Substitutions in an antibody Fv against ribosomal protein uS17c

The target is small ribosomal subunit protein uS17c from Magnoliopsida.

Target sequence: MKPVIGMVVSNKMQKSVVVAVDHLFHHKLYNRYVKRTSKFMAHDENNECNIGDRVRLDPSRPLSKRKHWVVAEILKKARIYVPPSAKSSESSTNA

Starting Fv, numbered sequentially along each chain: VH: EVQLVESGAEVVKPGASVKMSCKASGYTFTSYFMHWIKQTPGQGLEWIGAIYPKNGFTSYTQKFKVKATLTSDKSSSTAYMQLSSLTSEDSAVYFCARTELSPPFPLDYWGQGTSVTVSS VL: DIVMTQSPASLTVSLGQRATISCRASKSISESNSDYLHWYQQRPGQPPKLLIYLADLLESGVPARFNGSGSGTDFTLNIHPVEEEDAATYYCQHFDDMSLTFGSGTKLEIK

The predicted pose of the binder on its target:
């Protein structure tokens, strides 16, 4: 199996993300190849992925029933992630 | 190491046909789409169509549906394009290039190009 | 059918300066999780070479002075600082459901 590129669509579970991956599907009725999206569960050891990140997934041996992928690299962080209430924070503590 | 080696330059007369080849090596030929692209001097790049050697699927831009025929030979890992009823407008450089069936779907390897000259 | 329009058709840039090349789609191409827009460099006498994929990701071996950006209908390739070897024609290319469309091309010359 080859590495794939996808977008993180869920990061709600510890050390796991759901990644949407496009592929070309042969629609036999119309004899065409069309884009389809599959979702894969992937291991994120350090919980580094956010929704919207573009990631490379490497295949791995089964880590659980549904987790056969590992997040190998975050290729691009989501463009904008602003936590709620995070505005002009003046921290009086060290950086 | 992936290589796409195209057949040599062709000088042909109007009304004739020409068949060019693109021999692939360094990867599983039947697992990638093979595309053909026309480049006219000063005009840029124009997609002709693609073939998927695994099952023989072909797709063409409407402009080329009558002009071009794409075939392949799995045993020799070679893709072919035949151009029929040649005119001076068919004089161009023709590239083969491949794409994966998985993201990001770019044309990651290209042949060196086959020059076709249609002259009276 | 999507038309990809590039501007300018040609430009001349001094060594070390910035070159900016635009690619515009006739309709939005951000319908999925990714913008399947790629950039290619074609030096004289050579086949095109993949430069940037997914609008803004560099292909392996491509120098960091190349930068892609944009989404939807408007995409940009920036080259800074421009070097002599960057003299080439640059093409954007859209991919959707086995339909490939190339931009009109932009010729970059170095003075």
């Amino acid at each position: 199996m080859k590495p794939v590129i996808g977008m993180v669509v869920s990061n709600k579970m510890q050390k796991s993300v759901v990644v949407a991956v496009d592929h070309l599907f042969h629609h036999k009725l119309y004899n065409r190849y069309v884009k389809r999206t599959s979702k894969f569960m992937a291991h994120d050891e350090n919980n580094e992925c956010n929704i919207g990140d573009r990631v490379r997934l490497d295949p791995s041996r089964p880590l659980s029933k549904r987790k056969h992928w590992v997040v190998a690299e975050i290729l691009k962080k989501a463009r904008i992630y602003v936590p709620p209430s995070a505005k002009s924070s003046e921290s009086s503590t060290n950086a | 190491e992936v290589q796409l080696v195209e057949s040599g330059a062709e000088v042909v007369k109007p009304g004739a046909s020409v068949k060019m080849s693109c021999k692939a090596s360094g990867y599983t030929f039947t697992s990638y789409f093979m595309h053909w692209i026309k480049q006219t001097p000063g005009q840029g790049l124009e997609w002709i169509g693609a073939i998927y050697p695994k099952n023989g699927f072909t797709s063409y831009t409407q402009k080329f549906k009558v002009k071009a025929t794409l075939t392949s030979d799995k045993s020799s890992s070679t893709a072919y394009m035949q151009l029929s009823s040649l005119t001076s407008e068919d004089s161009a450089v023709y590239f083969c290039a491949r794409t994966e069936l998985s993201p990001p779907f770019p044309l990651d390897y290209w042949g060196q190009g086959t020059s076709v000259t249609v002259s009276s | 059918d999507i038309v990809m329009t590039q501007s300018p058709a040609s430009l001349t840039v001094s060594l070390g300066q910035r070159a900016t090349i635009s690619c515009r789609a006739s309709k939005s191409i951000s319908e999925s999780n990714s913008d399947y827009l790629h950039w290619y460099q074609q030096r004289p006498g050579q086949p095109p070479k993949l430069l940037i994929y997914l609008a803004d990701l560099l292909e392996s071996g491509v120098p960091a002075r190349f930068n892609g950006s944009g989404s939807g209908t408007d995409f940009t390739l920036n080259i800074h600082p421009v070097e002599e070897e960057d003299a080439a024609t640059y093409y954007c290319q859209h991919f959707d459901d086995m339909s490939l469309t190339f931009g009109s091309g932009t010729k970059l010359e170095i003075k």

All binding verdicts rest on predicted structures, so structures and outcomes alike are computed rather than measured.

The first mutant combines heavy N55R and light F95Y. Heavy Asn55 in CDR-H2 hydrogen-bonds to target Tyr33, and light Phe95 in CDR-L3 rests against target Leu24. The pair leaves a far weaker predicted binder. No reliable pose emerges, so neither substitution can be singled out.

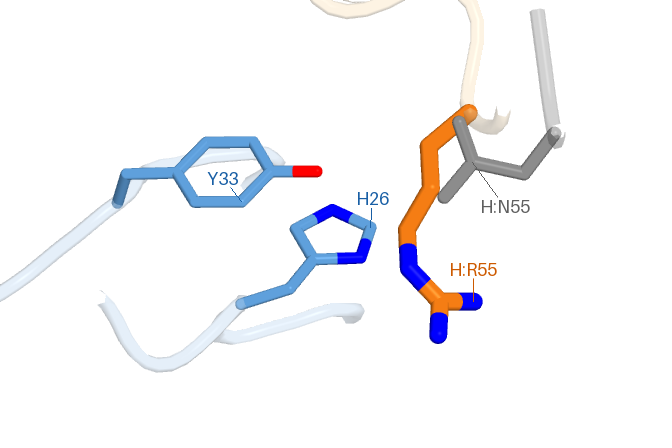
Heavy N55R near target His26 and Tyr33, with the old side chain gray, the new one orange and target residues blue. Each close-up shows one of several predicted models, with close polar atoms joined by dashes; only those that persist from model to model count as bonds in the text.

Heavy P103H replaces a CDR-H3 proline lying against target Asp22. With this substitution, affinity will probably increase. Histidine adds contact with target Ile5 and a backbone hydrogen bond to Asp22, plausibly because it has the amide hydrogen that proline lacks. Heavy Phe105 and light Glu31 also engage target Lys35. This mutant becomes the baseline.

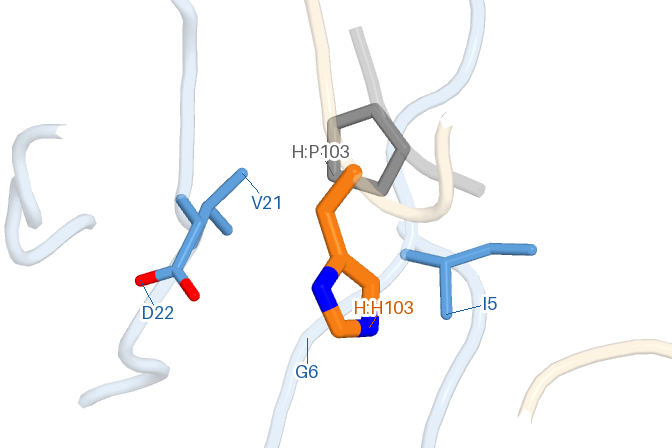
Heavy P103H with target Ile5, Gly6, Val21 and Asp22.

Light D97T alters a CDR-L3 aspartate that touches target Val34 and holds target Lys35 by a salt bridge and a hydrogen bond to its backbone. Binding is likely on par with the baseline, which stands. Threonine keeps only Val34, and light Asp96 also loses its bridge to Lys35, suggesting that these polar contacts contribute little overall.

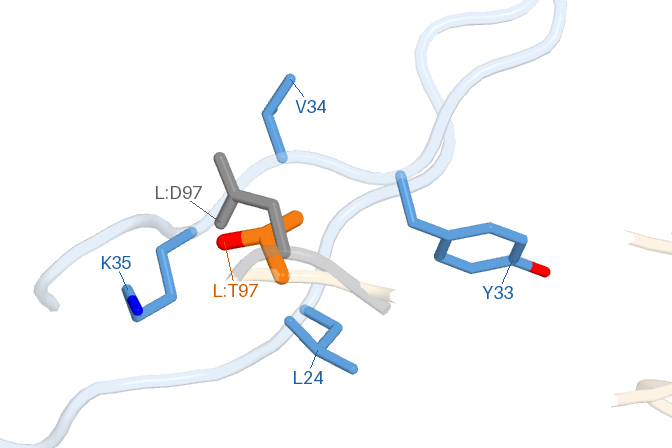
Light D97T with target Leu24, Tyr33, Val34 and Lys35.

Light D56H removes a CDR-L2 aspartate that forms salt bridges with target Arg54, Lys76 and Arg79. It leaves a weaker predicted binder and is dropped. Histidine still touches Lys76 but forms no bridges, and this basic patch probably needs a negative partner.

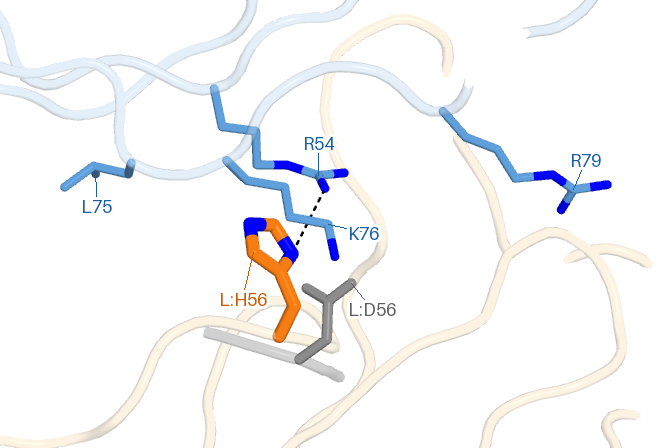
Light D56H with target Arg54, Leu75, Lys76 and Arg79.

Light N33F changes a CDR-L1 asparagine that contacts target Met7. Affinity is expected to rise. The ring extends across target Met7, Ala20, Val21 and Asp22, probably burying a largely nonpolar strand surface that asparagine leaves open. The substitution joins the baseline.

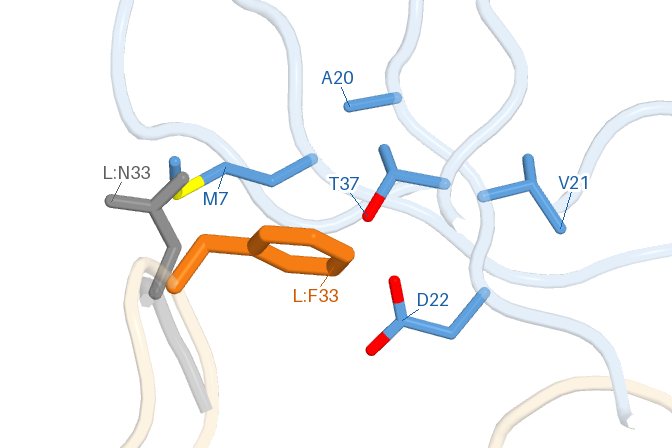
Light N33F with target Met7, Ala20, Val21, Asp22 and Thr37.

Light D97A returns to the aspartate contacting target Val34 and Lys35. The mutant likely binds about as well as the baseline and is not retained. Alanine only grazes target Leu24, Tyr33 and Lys35, again implying that the carboxylate is dispensable.

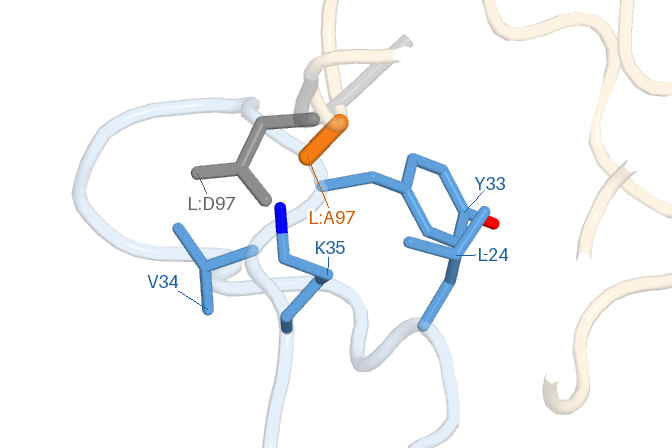
Light D97A with target Leu24, Tyr33, Val34 and Lys35.

Light D56F replaces the aspartate now bridging target Arg54 and Lys76. It leaves a much weaker binder in the prediction and is discarded. The pose shifts, placing phenylalanine against target Ile80. New bonds from heavy Glu100 and His103 to Arg54 apparently cannot compensate, and as with histidine, the lost charge is the likely cause.

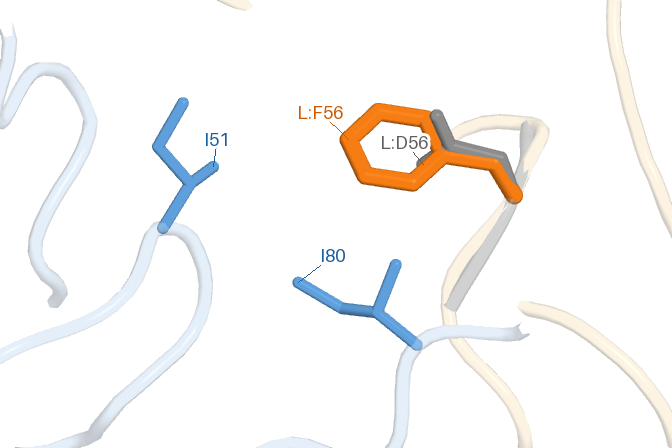
Light D56F with target Ile51 and Ile80, the old binder superimposed on the new pose.

The next mutant pairs light F33S with light L57W. Light Phe33 covers target Met7 and Ala20 to Asp22, while light Leu57 in CDR-L2 meets target Arg54, Leu75 and Lys76. Affinity will probably fall sharply, so the baseline stands. Serine scarcely reaches Met7, tryptophan misses Arg54, and light Glu31 loses its bridge to target Lys35. Losing the ring at light 33 plausibly matters, but the two effects cannot be separated.

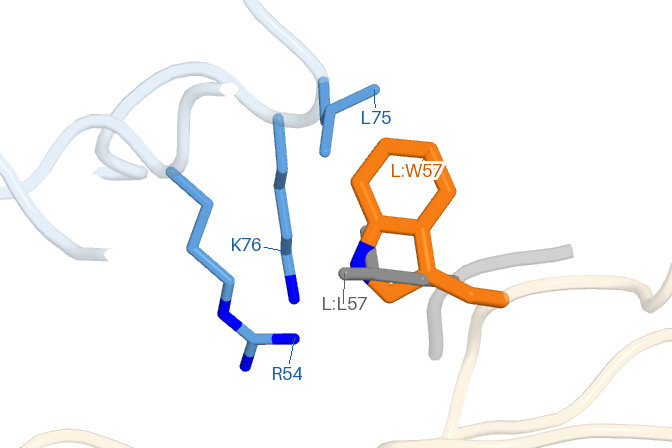
Light L57W with target Arg54, Leu75 and Lys76.

Heavy S102T and H103M arrive together in CDR-H3. The serine brushes target Asp22 and His23, and the histidine contacts target Ile5 and Asp22, bonding to the latter's backbone. Binding is likely tighter than in the baseline, and both substitutions are carried forward. Threonine stays marginal, while methionine keeps the backbone bond and adds target Val21. Its flexible, nonpolar chain may fit the strands better, although neither substitution is tested alone.

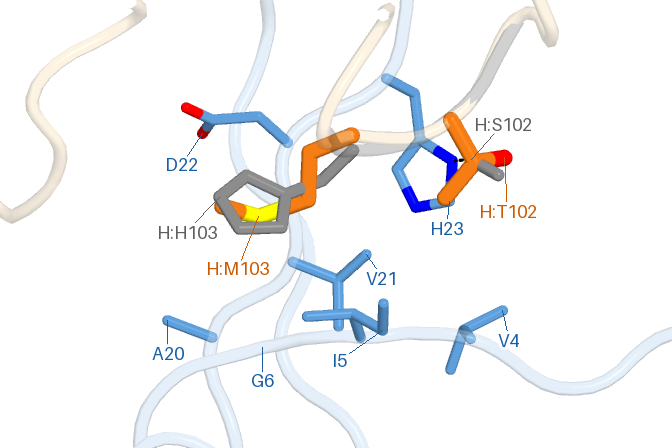
Heavy S102T and H103M with target Val4 to Gly6 and Ala20 to His23.

Light L57P and F95W replace the leucine against target Arg54, Leu75 and Lys76 and the phenylalanine against target Leu24. They leave a weaker predicted binder and are set aside. Proline retains only Leu75, and light Asp56 loses its bridge to Arg54, although light Asp35 gains one. Tryptophan reaches target Lys35 as heavy Phe105 and light Tyr36 lose it. Either disturbance could be responsible.

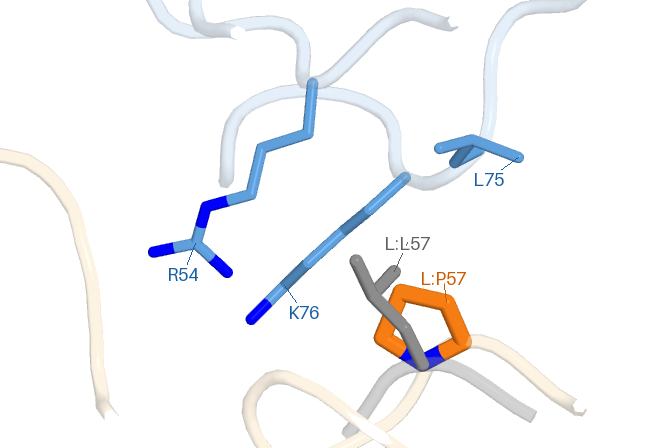
Light L57P with target Arg54, Leu75 and Lys76.

Heavy Y32R changes a CDR-H1 tyrosine that just reaches target Lys2. Affinity will probably stay put, and the baseline is kept. Arginine brings a like charge near that lysine, but this peripheral site may be exposed enough for water to screen the repulsion.

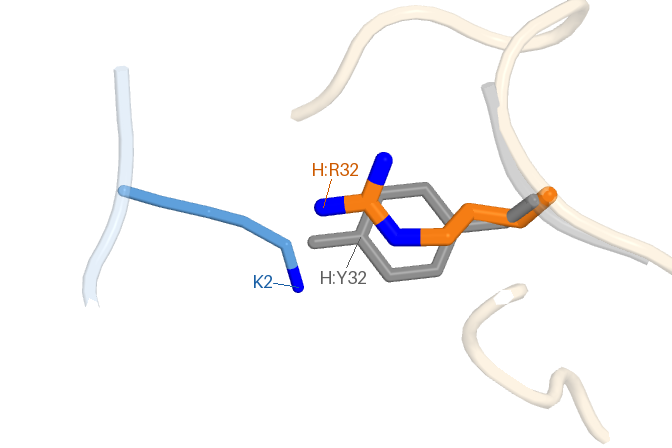
Heavy Y32R with target Lys2.

Heavy Y52F removes the hydroxyl from a CDR-H2 ring resting on target Tyr33. Predicted binding is level with the baseline, which is unchanged. Phenylalanine touches Tyr33 only faintly, so neither the hydroxyl nor close packing seems essential here.

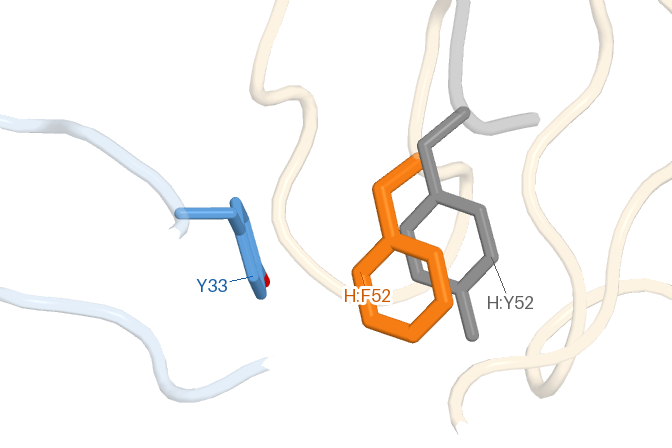
Heavy Y52F with target Tyr33.

Light M98W enlarges a CDR-L3 residue that lies against target Tyr33. It leaves a far weaker predicted binder and is dropped. Tryptophan adds target Leu24 and a hydrogen bond to the Tyr33 backbone, while light Asp97 loses target Val34 and Lys35. Since that aspartate appears dispensable, the contacts do not explain so large a fall, though the bulky ring may strain the loop.

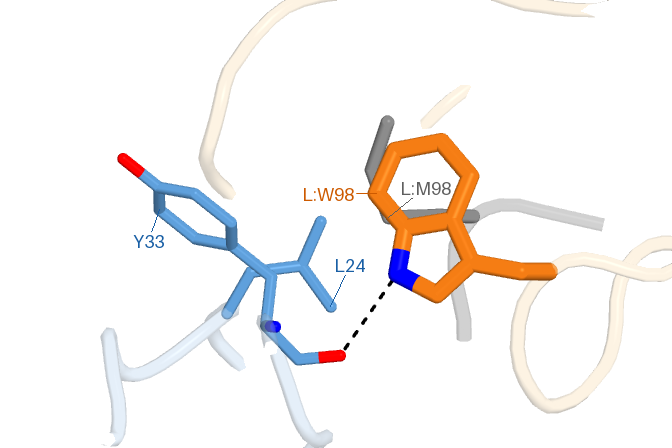
Light M98W with target Leu24 and Tyr33.

Heavy M103I replaces the methionine spanning target Ile5, Val21 and Asp22. Affinity is expected to decrease, so methionine stays. Isoleucine preserves the backbone bond but misses Val21, and light Phe33 loses contact with target Thr37. The shorter, branched chain probably lacks the necessary reach.

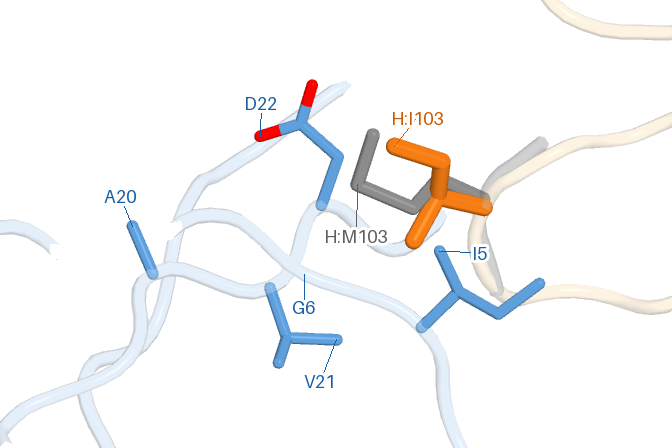
Heavy M103I with target Ile5, Gly6, Ala20, Val21 and Asp22.

Light Y53F alters a framework tyrosine lying against target Ile5. The mutant is likely on par with the baseline and is not adopted. Phenylalanine keeps the contact, suggesting that the ring suffices.

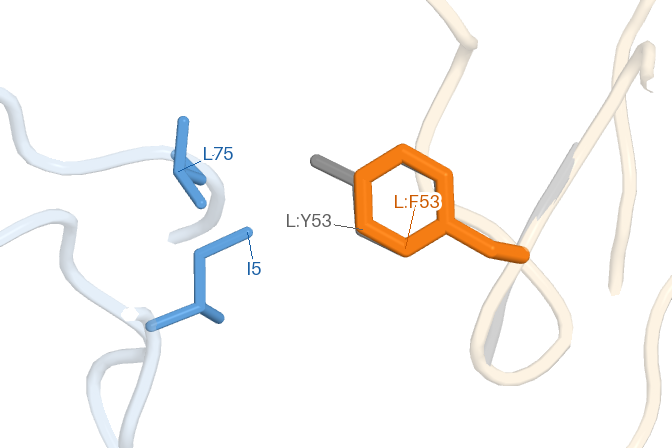
Light Y53F with target Ile5 and Leu75.

The best design overall carries heavy S102T, heavy P103M and light N33F. It is predicted to bind far better than the starting Fv, with a confidently modelled interface.

Final sequence: VH: EVQLVESGAEVVKPGASVKMSCKASGYTFTSYFMHWIKQTPGQGLEWIGAIYPKNGFTSYTQKFKVKATLTSDKSSSTAYMQLSSLTSEDSAVYFCARTELTMPFPLDYWGQGTSVTVSS VL: DIVMTQSPASLTVSLGQRATISCRASKSISESFSDYLHWYQQRPGQPPKLLIYLADLLESGVPARFNGSGSGTDFTLNIHPVEEEDAATYYCQHFDDMSLTFGSGTKLEIK

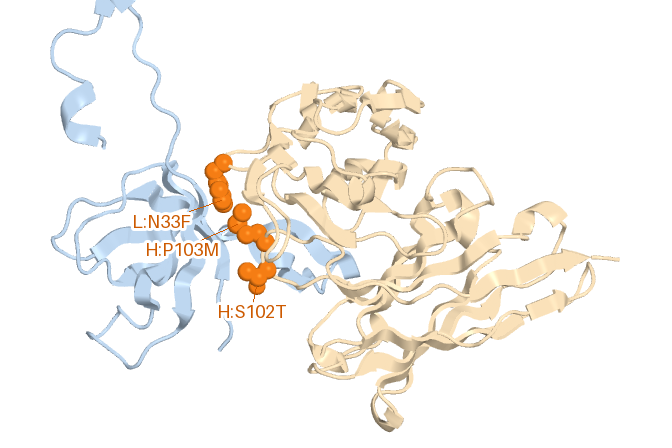
The final complex, with the target pale blue, the binder pale orange and side chains that differ from the start as orange spheres.

The predictions favor a binder that pairs with the target's strand backbone and covers the nonpolar surface beside it. Heavy Leu101 and Met103 make backbone bonds to target Leu24 and Asp22, and heavy 103 does best with a long, flexible side chain reaching target Ile5 and Val21. An aromatic ring suits light 33, over target Met7 and Ala20, and an acid suits light 56, facing target Arg54 and Lys76. Heavy Phe33, Phe57 and Phe105 pack around target Leu24 and Tyr33 but remain untested. Light 97 and heavy 32 tolerate changes of charge, and heavy 52 and light 53 can spare their hydroxyls.

The predictions disfavor proline or isoleucine at heavy 103, loss of the charge at light 56 and tryptophan at light 98. Heavy Asn55, light Leu57 and light Phe95 are prudently kept, although the evidence for them comes only from paired substitutions.